# Fitting a minibinder to the helices of FliJ

The target is FliJ from Hypericibacter, a helical protein of the flagellar export machinery. The site is a helical surface where alanines and larger hydrophobic side chains lie among charged residues. The binder, a 67-residue minibinder, meets it with an N-terminal loop and its first two helices. All structures and binding effects described here are computed, not measured.

Target sequence: MSALDQLVRLHRWRLEEERRKMAELQRLAERLTDQIKTLDESLEREAVAVKENKTLEMARAFAAFADLARLRREKLARSQTDVNLRIEQARESVLETYRELEKYEQAHKTREDRKQADIRRRERIREDEIGMDLHRRRR

Starting binder: MSALDRLPPEARELVRETLEFLFDNDSPYPGAFFRLLVRLFAGEPGALEAAREFLEAREEEVEERRR

Here is the predicted structure of the unmutated complex.
């Protein structure tokens, strides 16, 4: 296995690892979005319930619920911002690794093309030598 | 003065703990707990014990899923 083959394999492995890490971050971002959606739906549901039954204990319960939900929502929103920044960093790393891999793959193709051209050239020389030998014998 | 300050200290902490647990675990149960919370503010006998049992059951469900 050539050094160029080893570099291509190394960068393919790195690309796969970086894509895996990005997928993990994307799943985390989806979970955070779902958590915010669930929280917002809970707030709306109980807000409607309070409007339909306006007792003092309902109002107090909703005020307490909403206070805690707001604090949780702020935490989730900060986590979303952090995860989105990490996703952008991971995306840039994937692109850089992909560009390096492309360079090594192109170098590999160029080397292989040159190798095949040399093989064909040697075969033409051998065929010409056989033909010249046959030609001399008929003379 | 927050609405939670109207509850006895033990109930206040239980409510905070329970809602944080439900939110952290993406639980469908915040609405069910809201009705217990209304009972707590109403001063209903047994509401505190029901809220404790509610949290314990939710904690057991999450622990079983993580095994």

Each variant is compared with the parent sequence, meaning the best design up to that point.

## The N-terminal loop and the contact helices

The replacement L4→S alters a leucine in the binder's loop that rests against target A64 and L68. It is predicted to diminish binding. Serine only grazes A64 and no longer reaches L68, so a short polar side chain probably leaves uncovered a hydrophobic patch that leucine shields from water.

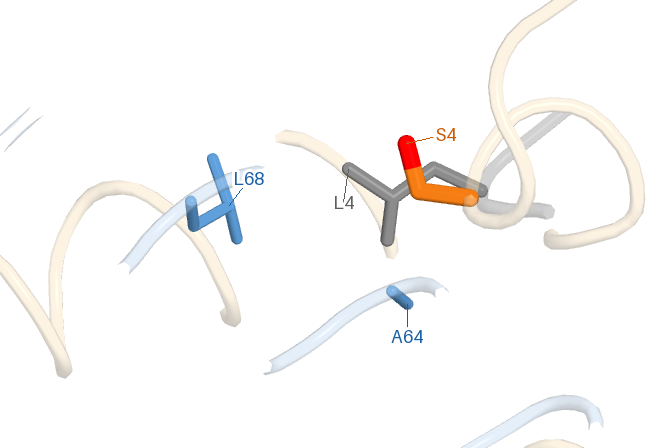
L4→S beside target A64 and L68, with the old side chain in gray, the new one in orange and target residues in blue. These views use one predicted model apiece and draw its polar contacts as dashes; the description keeps to bonds found in a majority of the models.

In helix 2 of the binder, L37 sits against target A61. The variant L37→H is predicted to diminish binding severely, and no reliable bound arrangement emerges. There are thus no new contacts to inspect, but a plausible cause is that histidine brings polar ring nitrogens to a nonpolar spot with little to hydrogen-bond to.

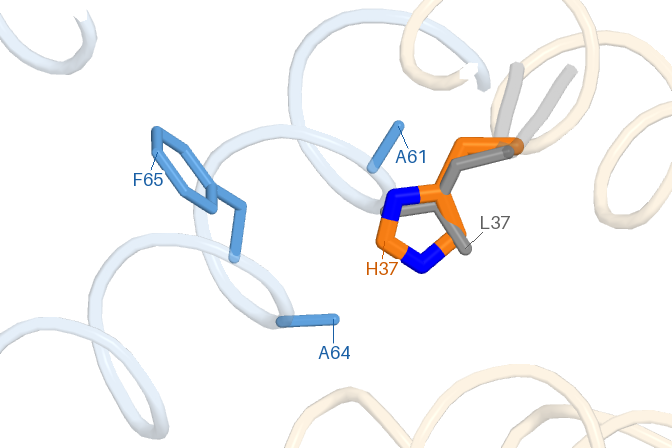
L37→H with target A61, A64 and F65.

R16→L changes a helix 1 arginine that just brushes target L68. Predicted binding is diminished. The leucine does settle against L68, which looks like a reasonable hydrophobic pairing, so the contacts do not explain the loss.

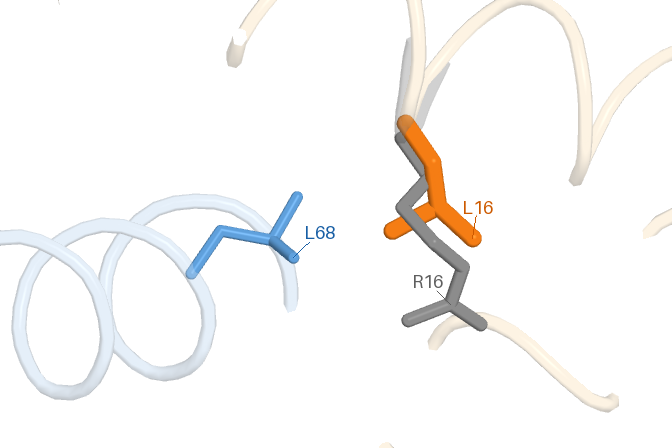
R16→L next to target L68.

Binder F41, in helix 2, lies across target E57, R60, A61 and A64. With F41→Q, predicted binding is greatly diminished, and the complex can no longer be modelled with confidence. The small alanines presumably leave room for a broad ring, flanked by the aliphatic stems of the charged residues. A flexible, polar glutamine would be a poor cover for that surface.

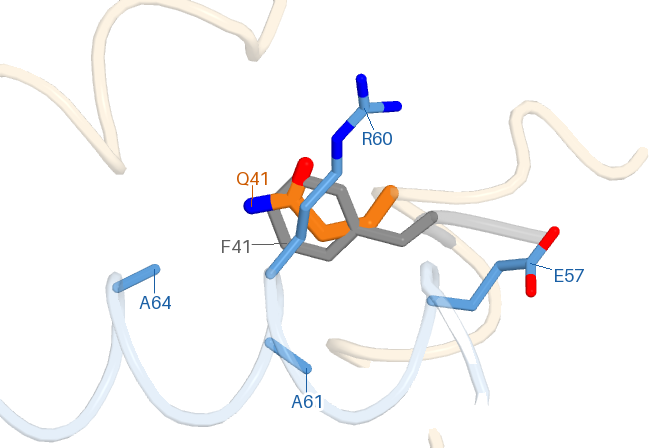
F41→Q with target E57, R60, A61 and A64.

E20→W puts a large aromatic residue in place of a helix 1 glutamate that has no lasting contact with the target. Predicted binding is essentially unchanged. The tryptophan reaches target L71 and R72, but perhaps stays too exposed at this edge of the site to add much. The parent sequence is still the starting design.

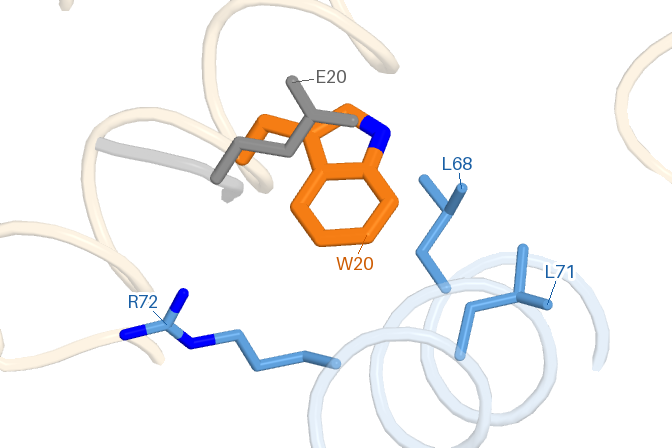
E20→W near target L68, L71 and R72.

## Around target F65

Early in helix 2, binder P30 touches target F65. The replacement P30→V is predicted to boost binding, and this variant becomes the parent sequence. Valine keeps the contact with F65, while binder R16 now rests on target L68. The branched side chain may fit the ring better, or removing proline's backbone restraint may let the binder seat itself a little differently. The contacts do not distinguish these possibilities.

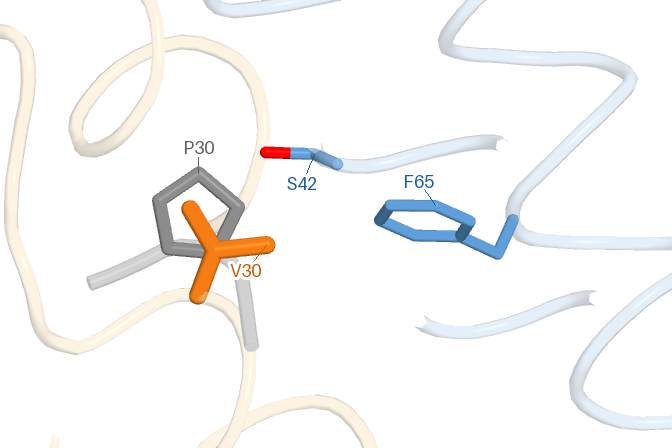
P30→V with target S42 and F65.

In this new parent sequence, F23 of helix 1 contacts target L39, F65, A69 and R72. F23→M is predicted to diminish binding. Methionine holds on to L39 and R72 but loses F65 and A69. Although hydrophobic, it is narrower and more flexible than phenylalanine, and it seems unable to fill the same space.

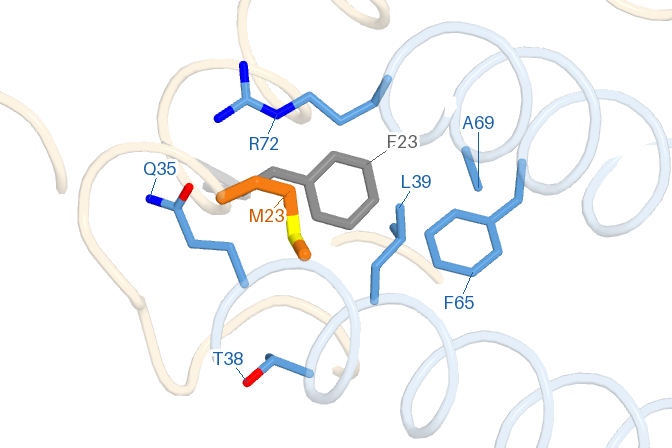
F23→M among target Q35, T38, L39, F65, A69 and R72.

One turn earlier, binder L19 lies against target F65 and L68. Enlarging it with L19→F is predicted to boost binding, so the replacement joins V30 in the parent sequence. The ring keeps both contacts and extends to target L39, A69 and R72, which suggests that leucine leaves part of this hollow unfilled.

The neighbouring residues adjust too. Binder E20 now forms salt bridges with target R72 and K75, and binder F23 reaches target T38, while binder F41 loses touch with target E57. The predicted gain may therefore reflect both fuller packing and better charge pairing.

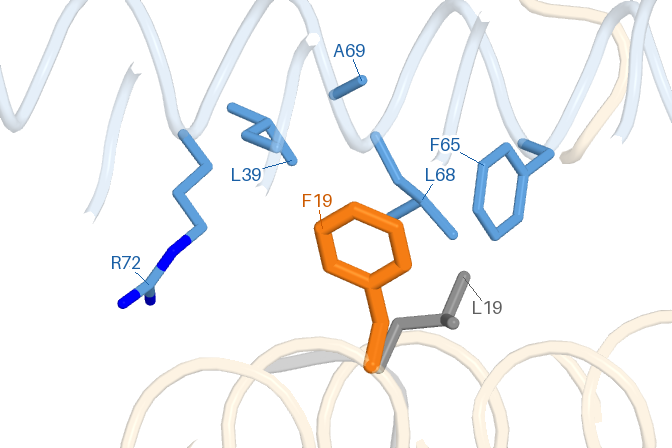
L19→F with target L39, F65, L68, A69 and R72.

With F19 beside it, binder F23 now spans target T38, L39, S42, F65 and R72. Predicted binding is diminished by F23→V. Of those contacts valine retains only R72, though it adds a backbone hydrogen bond to target Q35. Elsewhere, binder F33 meets target L68 and binder F41 regains target E57, without making up the loss. As with methionine, the likely problem is the missing ring and its reach to F65.

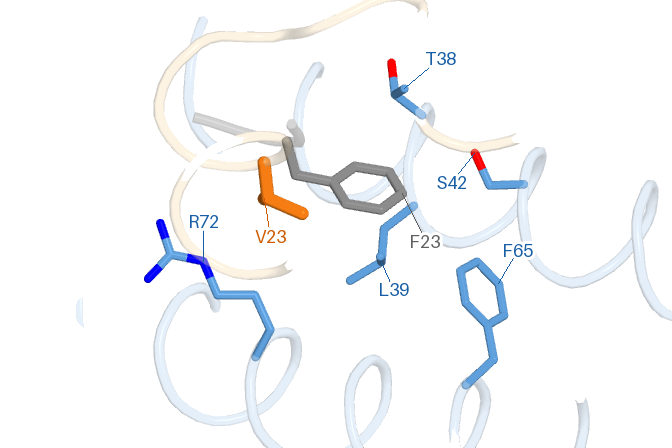
F23→V with target T38, L39, S42, F65 and R72.

Binder F34, in helix 2, covers target E46, M58, A61, F62 and F65. The variant F34→N leaves predicted binding about where it is and is not carried forward. Asparagine keeps only E46 and F65, and binder F19 slips off target L39. The contacts do not explain why so much packing can go at so little cost. A polar amide may be comfortable beside E46, but no hydrogen bond is seen to support that idea.

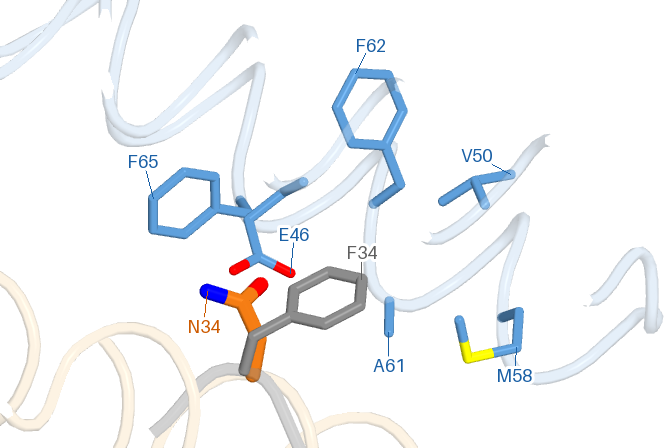
F34→N with target E46, V50, M58, A61, F62 and F65.

## The rim and the face of helix 2

R16→V shortens the binder arginine that, in the parent sequence, rests on target L68. There is no appreciable change in predicted binding. Valine makes only glancing contact with L68, and binder F19 loses target L39, so neither contact seems critical here. The result also argues against loss of positive charge as the whole reason for the earlier leucine outcome, although that variant has a different parent sequence.

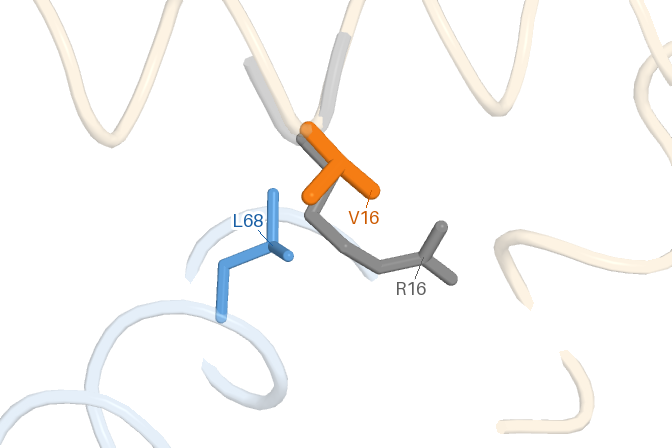
R16→V beside target L68.

Binder V38, in helix 2, touches target E57, M58 and A61. Trimming it with V38→A is predicted to leave binding much the same. Alanine is only just in reach of these residues, while binder F41 recovers its contact with target E57. The valine's packing appears to contribute little, or the neighbouring ring makes up for it.

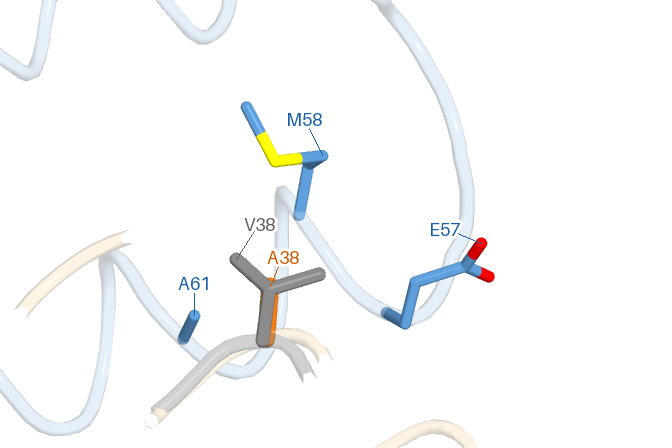
V38→A with target E57, M58 and A61.

V38→Y puts a much larger side chain in place of the same valine, with its contacts to target E57, M58 and A61. This too is predicted to be neutral. Tyrosine lies against E57 and M58 but gives up A61. Tolerance of both a small and a large residue suggests an open edge, where extra bulk can point toward solvent. Valine stays in the parent sequence.

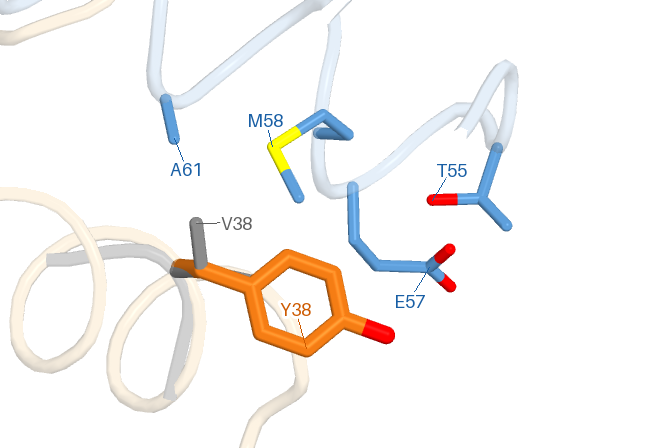
V38→Y with target T55, E57, M58 and A61.

In the binder's N-terminal loop, R6 lies against target R60, bringing like charges close together. R6→V makes no real difference to predicted binding. Valine removes the charge but also most of the contact with R60. The two effects may cancel, or the repulsion may be weak to begin with because water screens it.

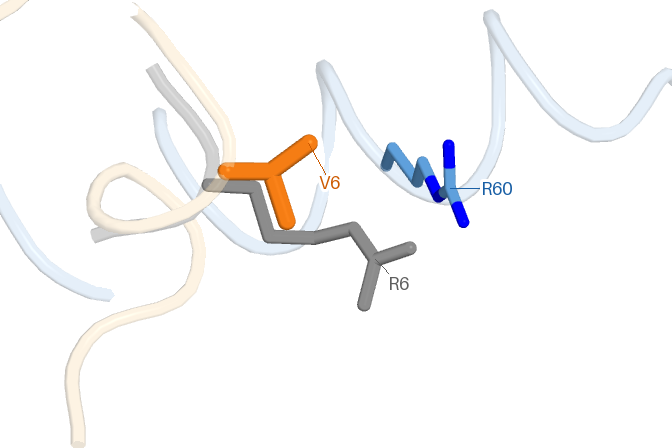
R6→V next to target R60.

The replacement E63→R reverses a charge in the binder's helix 3, at a position with no persistent target contact. Predicted binding holds steady. Arginine finds no partner on the target either, as one would expect for a residue away from the interface.

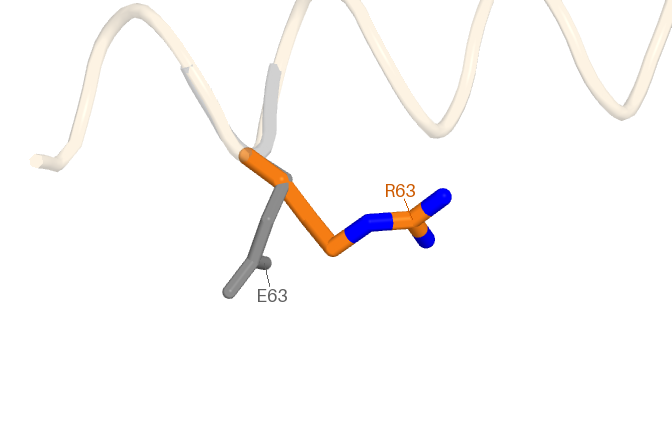
E63→R, with no target residue close enough to be drawn.

F34→L substitutes an aliphatic side chain for the helix 2 ring that covers target E46, M58, A61, F62 and F65. It is predicted to diminish binding. Leucine keeps E46, A61 and F65 but loses M58 and F62. Binder F19 also comes away from target L39, A69 and R72, while binder F23 picks up target L68 and A69 and binder F41 regains target E57.

Lost packing at position 34 cannot be the whole explanation, since asparagine gives up more and is tolerated. The wider disturbance of F19 is a more plausible cause, because with asparagine that ring still reaches target A69 and R72.

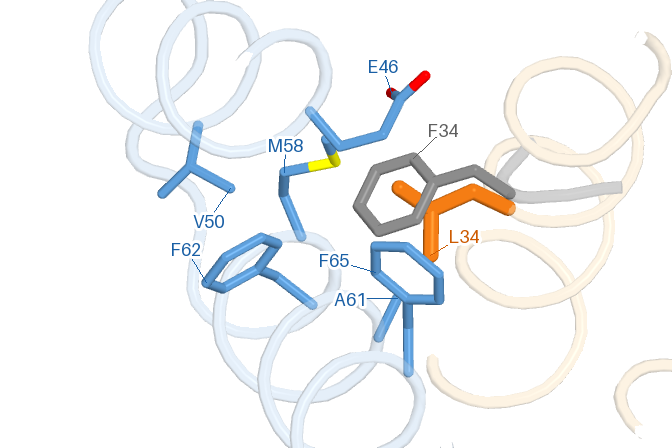
F34→L with target E46, V50, M58, A61, F62 and F65.

R16→K exchanges the binder arginine lying on target L68 for another long, positively charged residue. Binding is predicted to stay about the same. Lysine preserves the L68 contact, probably through its similar aliphatic stem, and binder F41 again touches target E57. The parent sequence keeps its arginine.

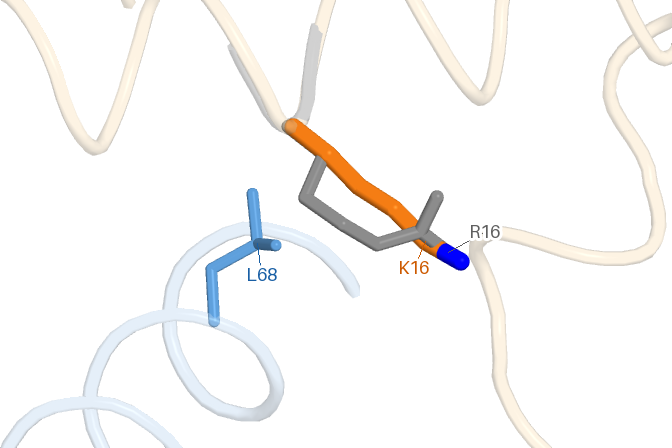
R16→K beside target L68.

## The assembled interface

The best design carries L19→F/P30→V. It is predicted to bind far better than the starting design, and its interface is modelled with confidence.

Final binder: MSALDRLPPEARELVRETFEFLFDNDSPYVGAFFRLLVRLFAGEPGALEAAREFLEAREEEVEERRR

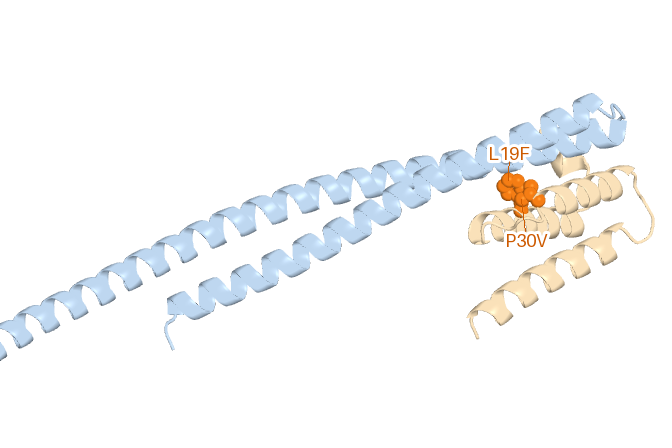
The whole final complex, with the target in pale blue, the binder in pale orange and the side chains that differ from the start as orange spheres.

## What this FliJ surface asks of a binder

The predictions favor a continuous hydrophobic face centred on target F65, which binder F19, F23, V30, F33, F34 and L37 all touch. Phenylalanine is preferred at binder positions 19 and 23, where the rings also reach target L39 and R72, and valine does better than proline at 30. Over the target's alanine-rich stretch, the predictions favor leucine at binder positions 4 and 37 and phenylalanine at 41. Binder position 34 is less simple, accepting phenylalanine or asparagine but faring worse with leucine.

Around this core, binder E20 and D24 pair with target R72, E20 also pairs with target K75, and binder S2 hydrogen-bonds to target D67. These pairings suit the surface, though no variant tests them in the final design. Binder positions 6, 38 and 63 tolerate the replacements tried, and position 16 accepts arginine, lysine or valine.

The predictions argue most strongly against polar side chains at binder positions 37 and 41. They also disfavor serine at 4, leucine at 16 and smaller, nonaromatic residues at 23. Added bulk is favored where it appears to fill the hollow beside target F65, and brings no predicted gain where it is tried at the rim.